# Reading a minibinder's interface with a copper-sensing repressor

The surface our binder covers is a helical face of a bacterial copper-sensing transcriptional repressor, where hydrophobic side chains lie among charged ones. The binder, 72 residues long, lays two helices against it. All structures and outcomes here are model predictions, untested by experiment.

Target: MSSNYNKDNLITRLKRIEGQVRGLQKMLEEERRCVDVLTQLSAVKGALNKTAEEIMKGYTKSCILEYEQTGNEKMLDELIQVLSKFREI

Starting binder: MTERERERRERIRAEAEELYRLLERLFAAHRRLNAAGAAGGSPARERAEAAFNDAFDEAEDYLEEIRRRRRQ

Co-folded model of the target and the binder:
């Protein structure tokens, strides 16, 4: 997680996703139609993907900034590792 | 500041600028890929996936190039 990013914004996104998951649980308990449940599940997946992108953007920008300011070459190694994970999502 | 250190700082700044550009292009391609997947379009998704893979490979190649120069 980027130390230069506002963690409160990311936590807020995750709290919204938590609520969306609780809504899915309630829809299953209420025996809602399969199509309605899958639609909501798709929305949760979208929210998670956006959250992952924001984490990656913040972390990579922080790594590049530290590299630019200090010349710390470990930031290049960090970037390669992060890119590898990003390709999996 | 020595001439050697000035040259090093200038090199690192240029590398950081290129990295910012490559990563912004990568994140834009990722956003388009996600939008194409949600739409379910087959040809549009294929184009977005190719653009993402190209941007990813370019960023990774540049990072490895910087690392290779440093090992010399």
């Amino acid at each position: 997680m980027s130390s230069n990013y506002n963690k409160d914004n990311l936590i807020t996104r995750l709290k919204r996703i938590e609520g969306q998951v609780r809504g899915l649980q309630k829809m299953l308990e209420e025996e809602r139609r399969c199509v309605d449940v899958l639609t909501q599940l798709s929305a949760v997946k979208g929210a998670l993907n956006k959250t992952a992108e924001e984490i990656m953007k913040g972390y990579t920008k922080s790594c590049i900034l530290e590299y630019e300011q200090t010349g710390n070459e470990k930031m290049l190694d960090e970037l390669i590792q992060v890119l590898s994970k990003f390709r999996e999502i | 500041m020595t001439e050697r250190e000035r040259e090093r700082r200038e090199r690192i700044r240029a590398e950081a600028e290129e990295l910012y550009r490559l990563l912004e292009r990568l994140f834009a391609a990722h956003r388009r890929l996600n939008a194409a997947g949600a739409a379910g379009g087959s040809p549009a998704r294929e184009r977005a996936e190719a653009a993402f893979n190209d941007a990813f490979d370019e960023a990774e190649d540049y990072l490895e190039e910087i690392r290779r120069r440093r090992r010399q």

Each round edits the template, the best design so far. Residues are the binder's unless marked as the target's.

## Round 1: Y20->W + E64->Y

Y20, in helix 1, rests on target K61 and I64; E64, in helix 2, grazes target I80. Can these edits be regarded as beneficial?

Prediction: No, they are inconsequential, and the template stays. W20 keeps the same partners. Y64 settles on target I80 as R67 leaves it, perhaps an even trade.

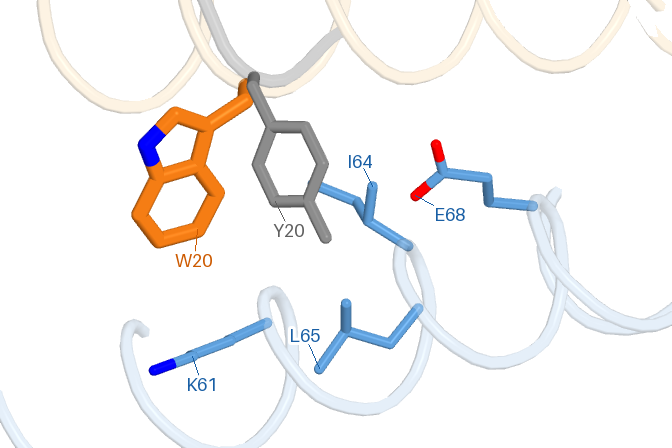
Y20->W near target K61 and I64, with the old side chain gray, the new orange and the target blue. The close-ups each come from a single predicted structure, whose polar contacts are dashed; the text counts only contacts that most of the models share.

## Round 2: L19->N + L26->D + F27->L + F52->W

L19 touches target I64. L26, F27 and F52 surround target F86, with F27 also reaching target M56 and K57. Is this variant a weaker or stronger partner?

Prediction: Much weaker, it appears. No reliable pose emerges. Polar groups probably suit this hydrophobic surface poorly, though no single edit can be blamed.

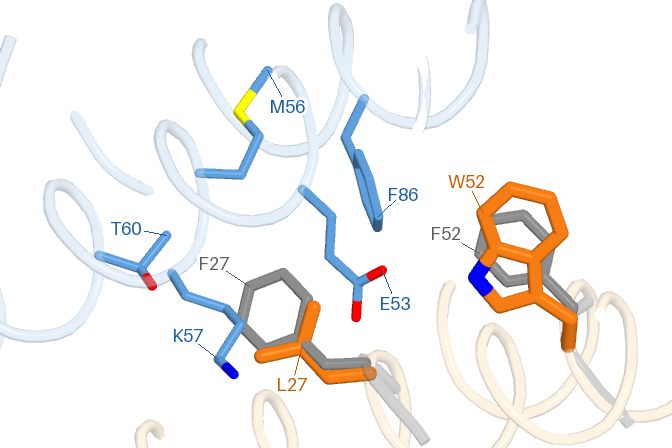
F27->L + F52->W, overlaid on the earlier pose, near target M56 and F86.

## Round 3: E15->Q + A16->V + L19->F + F52->K

E15 hydrogen-bonds to target Y67; A16, L19 and F52 touch target E68, I64 and F86 respectively. Do these edits impair binding?

Prediction: Yes, binding is impaired. The pose shifts: Q15 turns to target E68, K52 to target R87, and V16 and F19 both meet target I64. Their bulk may displace Y20, which loses that contact.

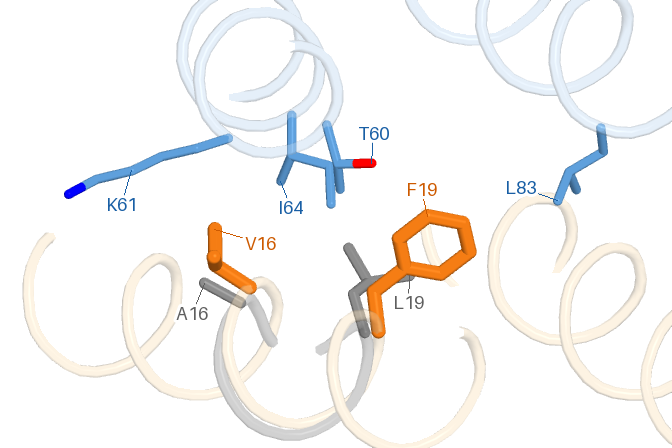
L19->F + A16->V near target T60 and I64, with the old binder overlaid on the new pose.

## Round 4: I12->R + F52->H

I12 lies against target Y67 and E68, F52 against target F86. Is this variant predicted to bind more strongly?

Prediction: Yes, it appears to, and it becomes the template. R12 hydrogen-bonds to the backbone of target Y67 and E68 beside the G71 loop, while H52 only brushes target R87. Arginine suits the exposed carbonyls at a helix end, which may explain the gain.

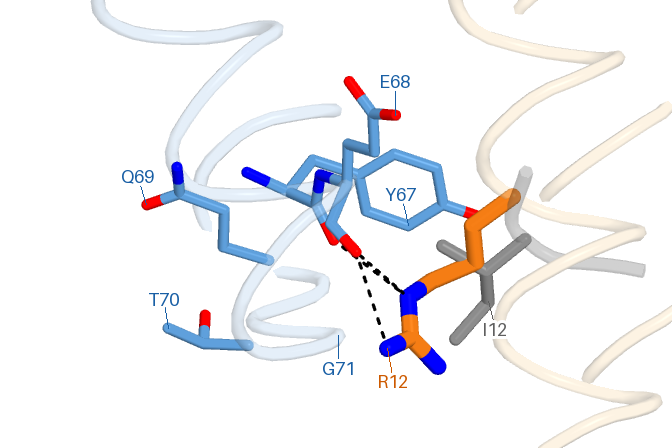
I12->R near target Y67, E68 and G71.

## Round 5: R12->K + R31->V + N34->A + R67->L

R12 holds that backbone, and N34 touches target N49. R31 and R67 form salt bridges with target E53 and D77. What do these edits do to affinity?

Prediction: They lower it. K12 packs without the hydrogen bonds, V31 and A34 scarcely reach the target, and L67 keeps only target L76. The lost polar contacts are a plausible cause.

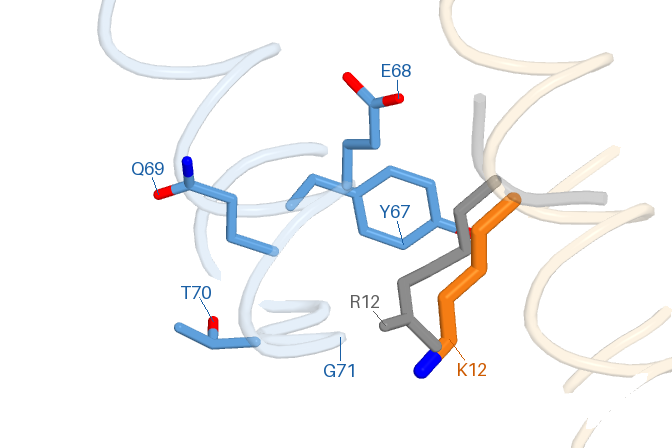
R12->K near target Y67, E68 and G71.

## Round 6: L19->H + L63->S + E64->H + I66->V

L19 covers target I64, L63 target L79 and I80, and I66 target L76; E64 skims target I80. Can this set be regarded as beneficial?

Prediction: No, it is highly detrimental. All four new residues make contact, but S63 loses target L79. Replacing two leucines with polar side chains probably buries this greasy patch less well.

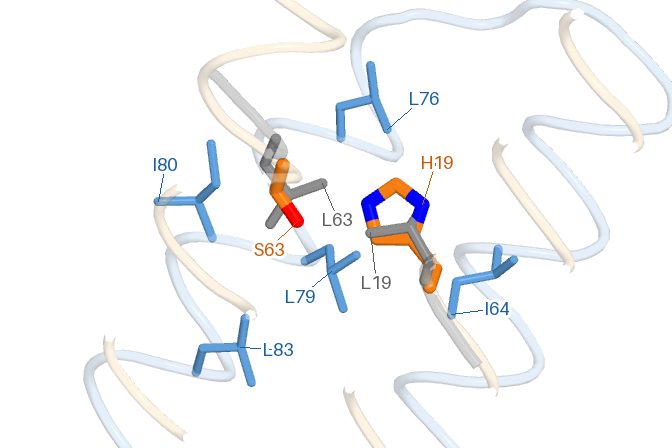
L63->S + L19->H near target I64, L79 and I80.

## Round 7: I66->E + R67->E

Both residues lean on target L76, and R67 also pairs with target D77. Is the variant a weaker or stronger partner?

Prediction: Weaker, it appears. E66 loses contact and E67 sits near target D77, so repulsion likely compounds the lost packing.

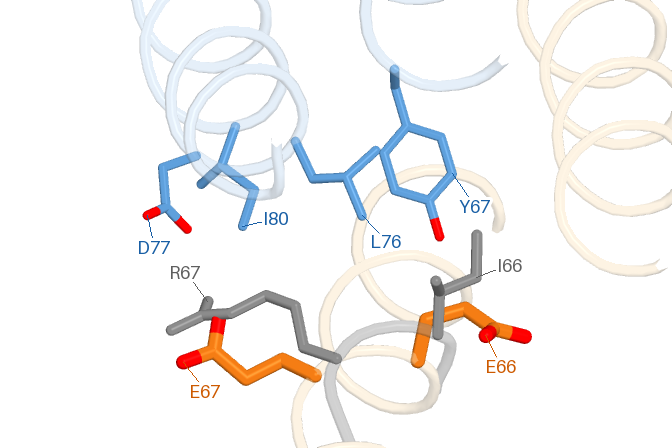
R67->E + I66->E near target L76 and D77.

## Round 8: R13->V + A16->Q + N34->E

R13 grazes target E68, A16 packs against it, and N34 touches target N49. Do these edits impair binding?

Prediction: Yes, severely. V13 makes no lasting contact, Q16 meets target I64, and E34 hydrogen-bonds to target N49. R12 loses its backbone bonds, possibly because a larger residue 16 moves the helix.

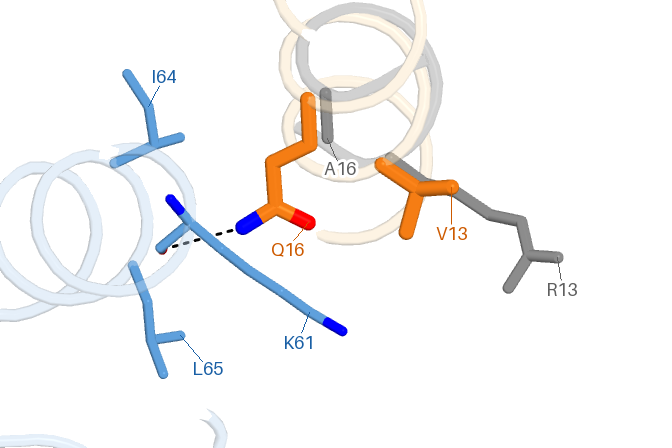
A16->Q + R13->V near target I64 and L65, with the old binder overlaid on the new pose.

## Round 9: R12->A + E15->M + H30->F

R12 and E15 hydrogen-bond to target Y67, and H30 rests on target F86. Is this variant predicted to bind more strongly?

Prediction: No, far more weakly. A12 and M15 merely pack, on target E68 and Y67. F30 reaches more of the target, but apparently cannot repay the missing hydrogen bonds.

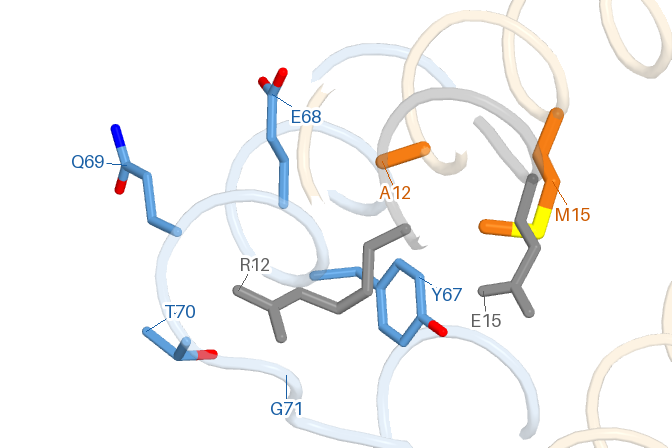
R12->A + E15->M near target Y67 and E68.

## Round 10: F56->W + R67->H

F56 lies on target R87, and R67 pairs with target D77. What does this pair do to affinity?

Prediction: It lowers it. W56 adds target L83 and F86, but L26 loses the latter, hinting at crowding. H67 offers target D77 a hydrogen bond in place of the salt bridge, another possible cost.

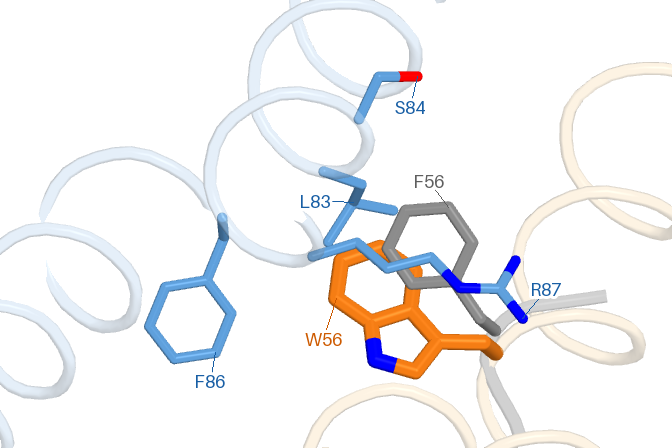
F56->W near target L83, F86 and R87.

## Round 11: D57->N + R70->H

D57 forms a salt bridge with target R87. R70 forms one with target E73 and hydrogen-bonds to target Y67. Can these edits be regarded as beneficial?

Prediction: No, they are inconsequential, and the template stays. N57 and H70 hydrogen-bond to the same partners, which seems to suffice.

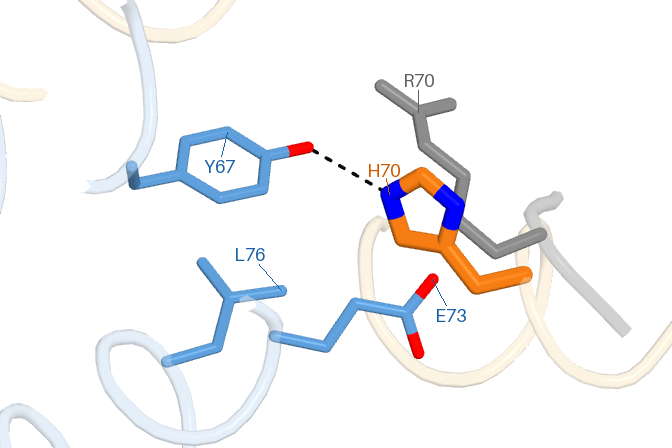
R70->H near target Y67 and E73.

## Round 12: G37->E + A38->Q + H52->F + R67->K

G37 and A38, in helix 1, have no lasting target contact. H52 brushes target R87, and R67 pairs with target D77. Is this variant a weaker or stronger partner?

Prediction: Stronger, it appears, and it becomes the template. Q38 hydrogen-bonds to target S42, which E37 grazes; F52 regains target F86; K67 keeps the salt bridge. H30 and N34 gain hydrogen bonds to target E53 and G46. The longer interface may help, though the credit cannot be divided.

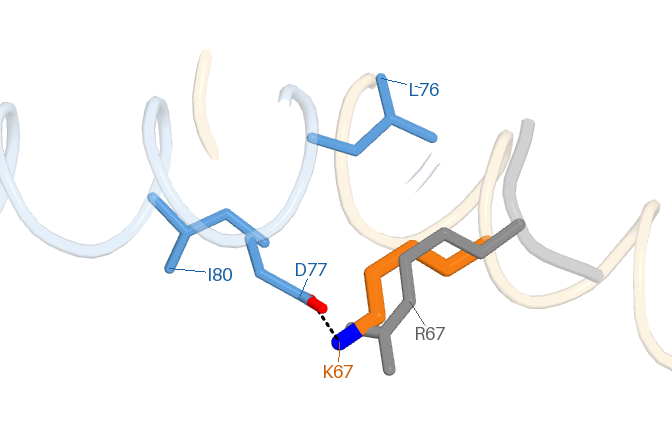
R67->K near target L76, D77 and I80.

## Round 13: E15->F + R31->E + Q38->M + N53->D

E15, Q38 and N53 hydrogen-bond to target Y67, S42 and R87 respectively; R31 pairs with target E53. Do these edits impair binding?

Prediction: Yes, binding is impaired. D53 forms a salt bridge with target R87, but E31 faces a like charge, and F15 and M38 only pack. Losing hydrogen bonds at both ends of the interface may be the cost.

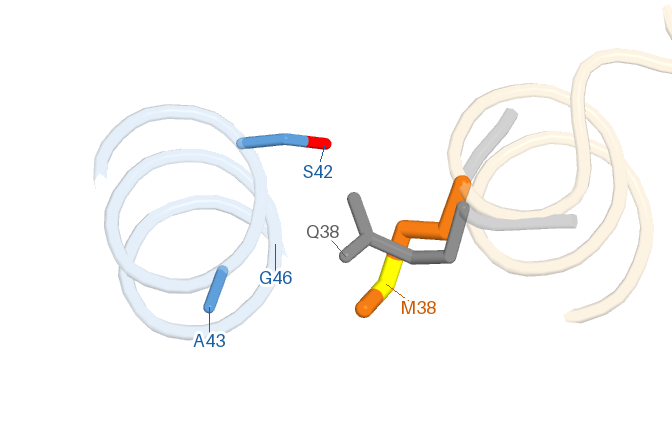
Q38->M near target S42 and G46.

## Round 14: Y20->M + N34->V + N53->D

Y20 covers target K61 and I64. N34 hydrogen-bonds to target G46 and N49, N53 to target R87. Is this variant predicted to bind more strongly?

Prediction: No, it appears comparable, so the template stays. M20 adds target L65 and D53 makes its salt bridge, perhaps offsetting the bonds V34 cannot form.

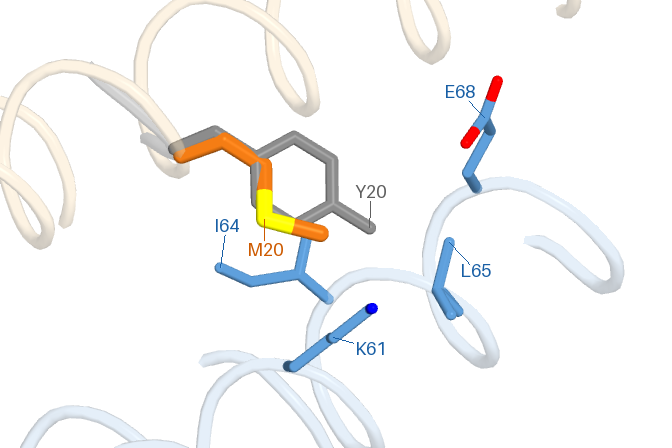
Y20->M near target K61, I64 and L65.

## Round 15: L26->N + R31->A + A59->M + E64->Q

L26 skims target L83, R31 pairs with target E53, A59 has no lasting contact, and E64 lies on target I80. What do these edits do to affinity?

Prediction: They lower it sharply. M59 reaches target L79 and L83, while the other three lose most or all contact. A polar residue 26 may again be unwelcome, but the contacts do not settle it.

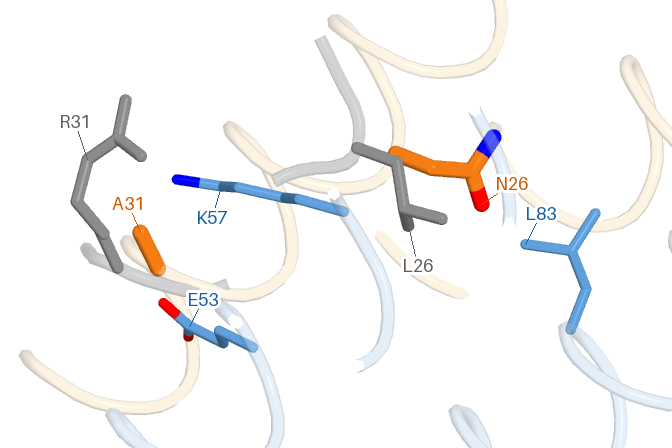
R31->A + L26->N near target E53 and L83.

## Round 16: F27->M + F52->T + L63->N + R70->K

F27 and F52 flank target F86; L63 covers target L76, L79 and I80; R70 pairs with target E73. Can this set be regarded as beneficial?

Prediction: No, it is highly detrimental. M27 and T52 leave target F86, N63 loses target L79, and K70 makes no salt bridge. Thinning both hydrophobic patches probably matters most.

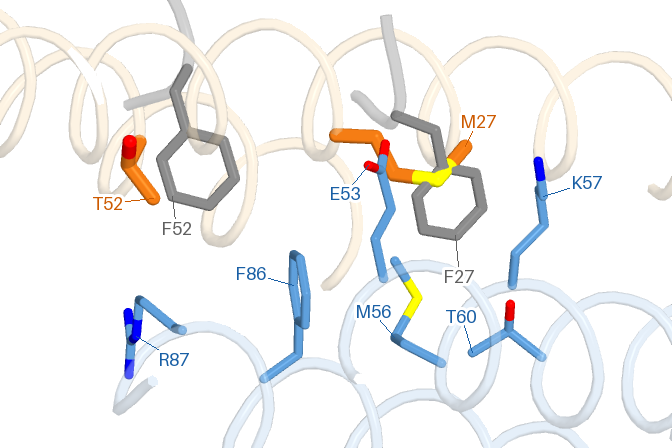
F27->M + F52->T near target M56, F86 and R87.

## Round 17: F56->L + D57->Y + K67->Y

F56 touches target L83 and R87. D57 and K67 pair with target R87 and D77. Is this variant a weaker or stronger partner?

Prediction: Weaker, it appears. L56 keeps its partners, Y57 hardly reaches target R87, and the binder's new Y67 hydrogen-bonds to target D77. Giving up both salt bridges is the likely cost.

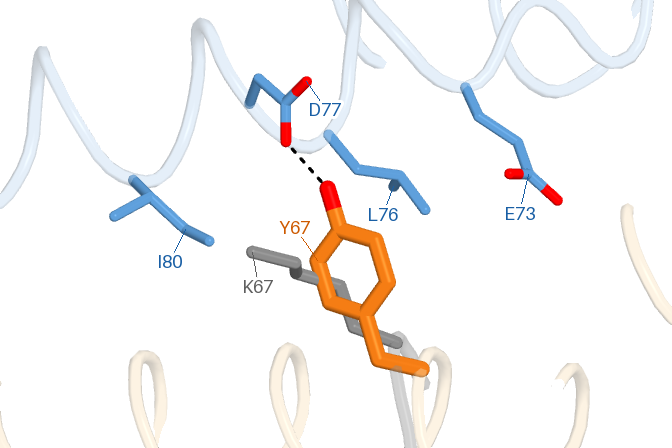
K67->Y near target L76, D77 and I80.

## Round 18: R31->E + E46->R + F56->L

R31 pairs with target E53 but lies near target K57. E46 has no lasting contact, and F56 touches target L83 and R87. Do these edits impair binding?

Prediction: No, they improve it, and all are kept. L56 holds the same partners, while L26 regains target F86 and E60 meets target L83, perhaps because leucine leaves more room. E31 faces a like charge in target E53 and R46 stays off the interface, so the contacts explain the gain only partly.

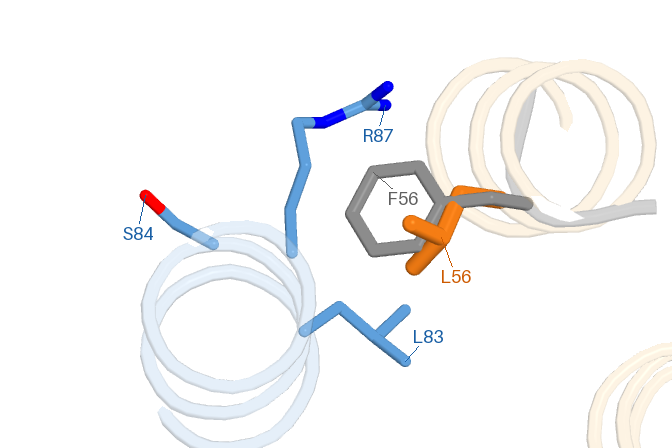
F56->L near target L83 and R87.

## What the target asks of a binder

The best design comes from round 18 and is predicted to bind far better than the start. It carries I12->R + R31->E + G37->E + A38->Q + E46->R + F56->L + R67->K.

Final binder: MTERERERRERRRAEAEELYRLLERLFAAHERLNAAEQAGGSPARRRAEAAFNDALDEAEDYLEEIKRRRRQ

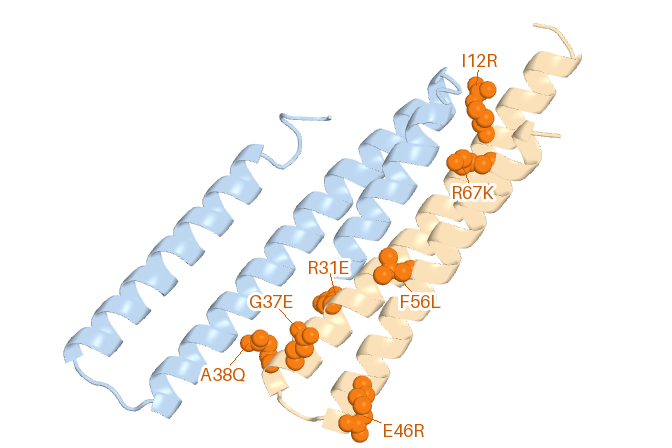
The final complex, target pale blue and binder pale orange, with changed side chains as orange spheres.

The predictions favor a hydrophobic middle: L19 on target I64, L26, F27 and F52 around target F86, L56 on target L83, and L63 and I66 on the target's L76, L79 and I80 patch. Around it they favor polar anchors: R12 at the target helix end, E15 on target Y67, Q38 on target S42, and a positive residue 67 opposite target D77. Positions 20, 57 and 70 seem more tolerant.

They disfavor polar residues at 19, 26 and 63, acids at 66 and 67, and anything larger than alanine at 16. Since edits always come in groups, each preference remains an inference.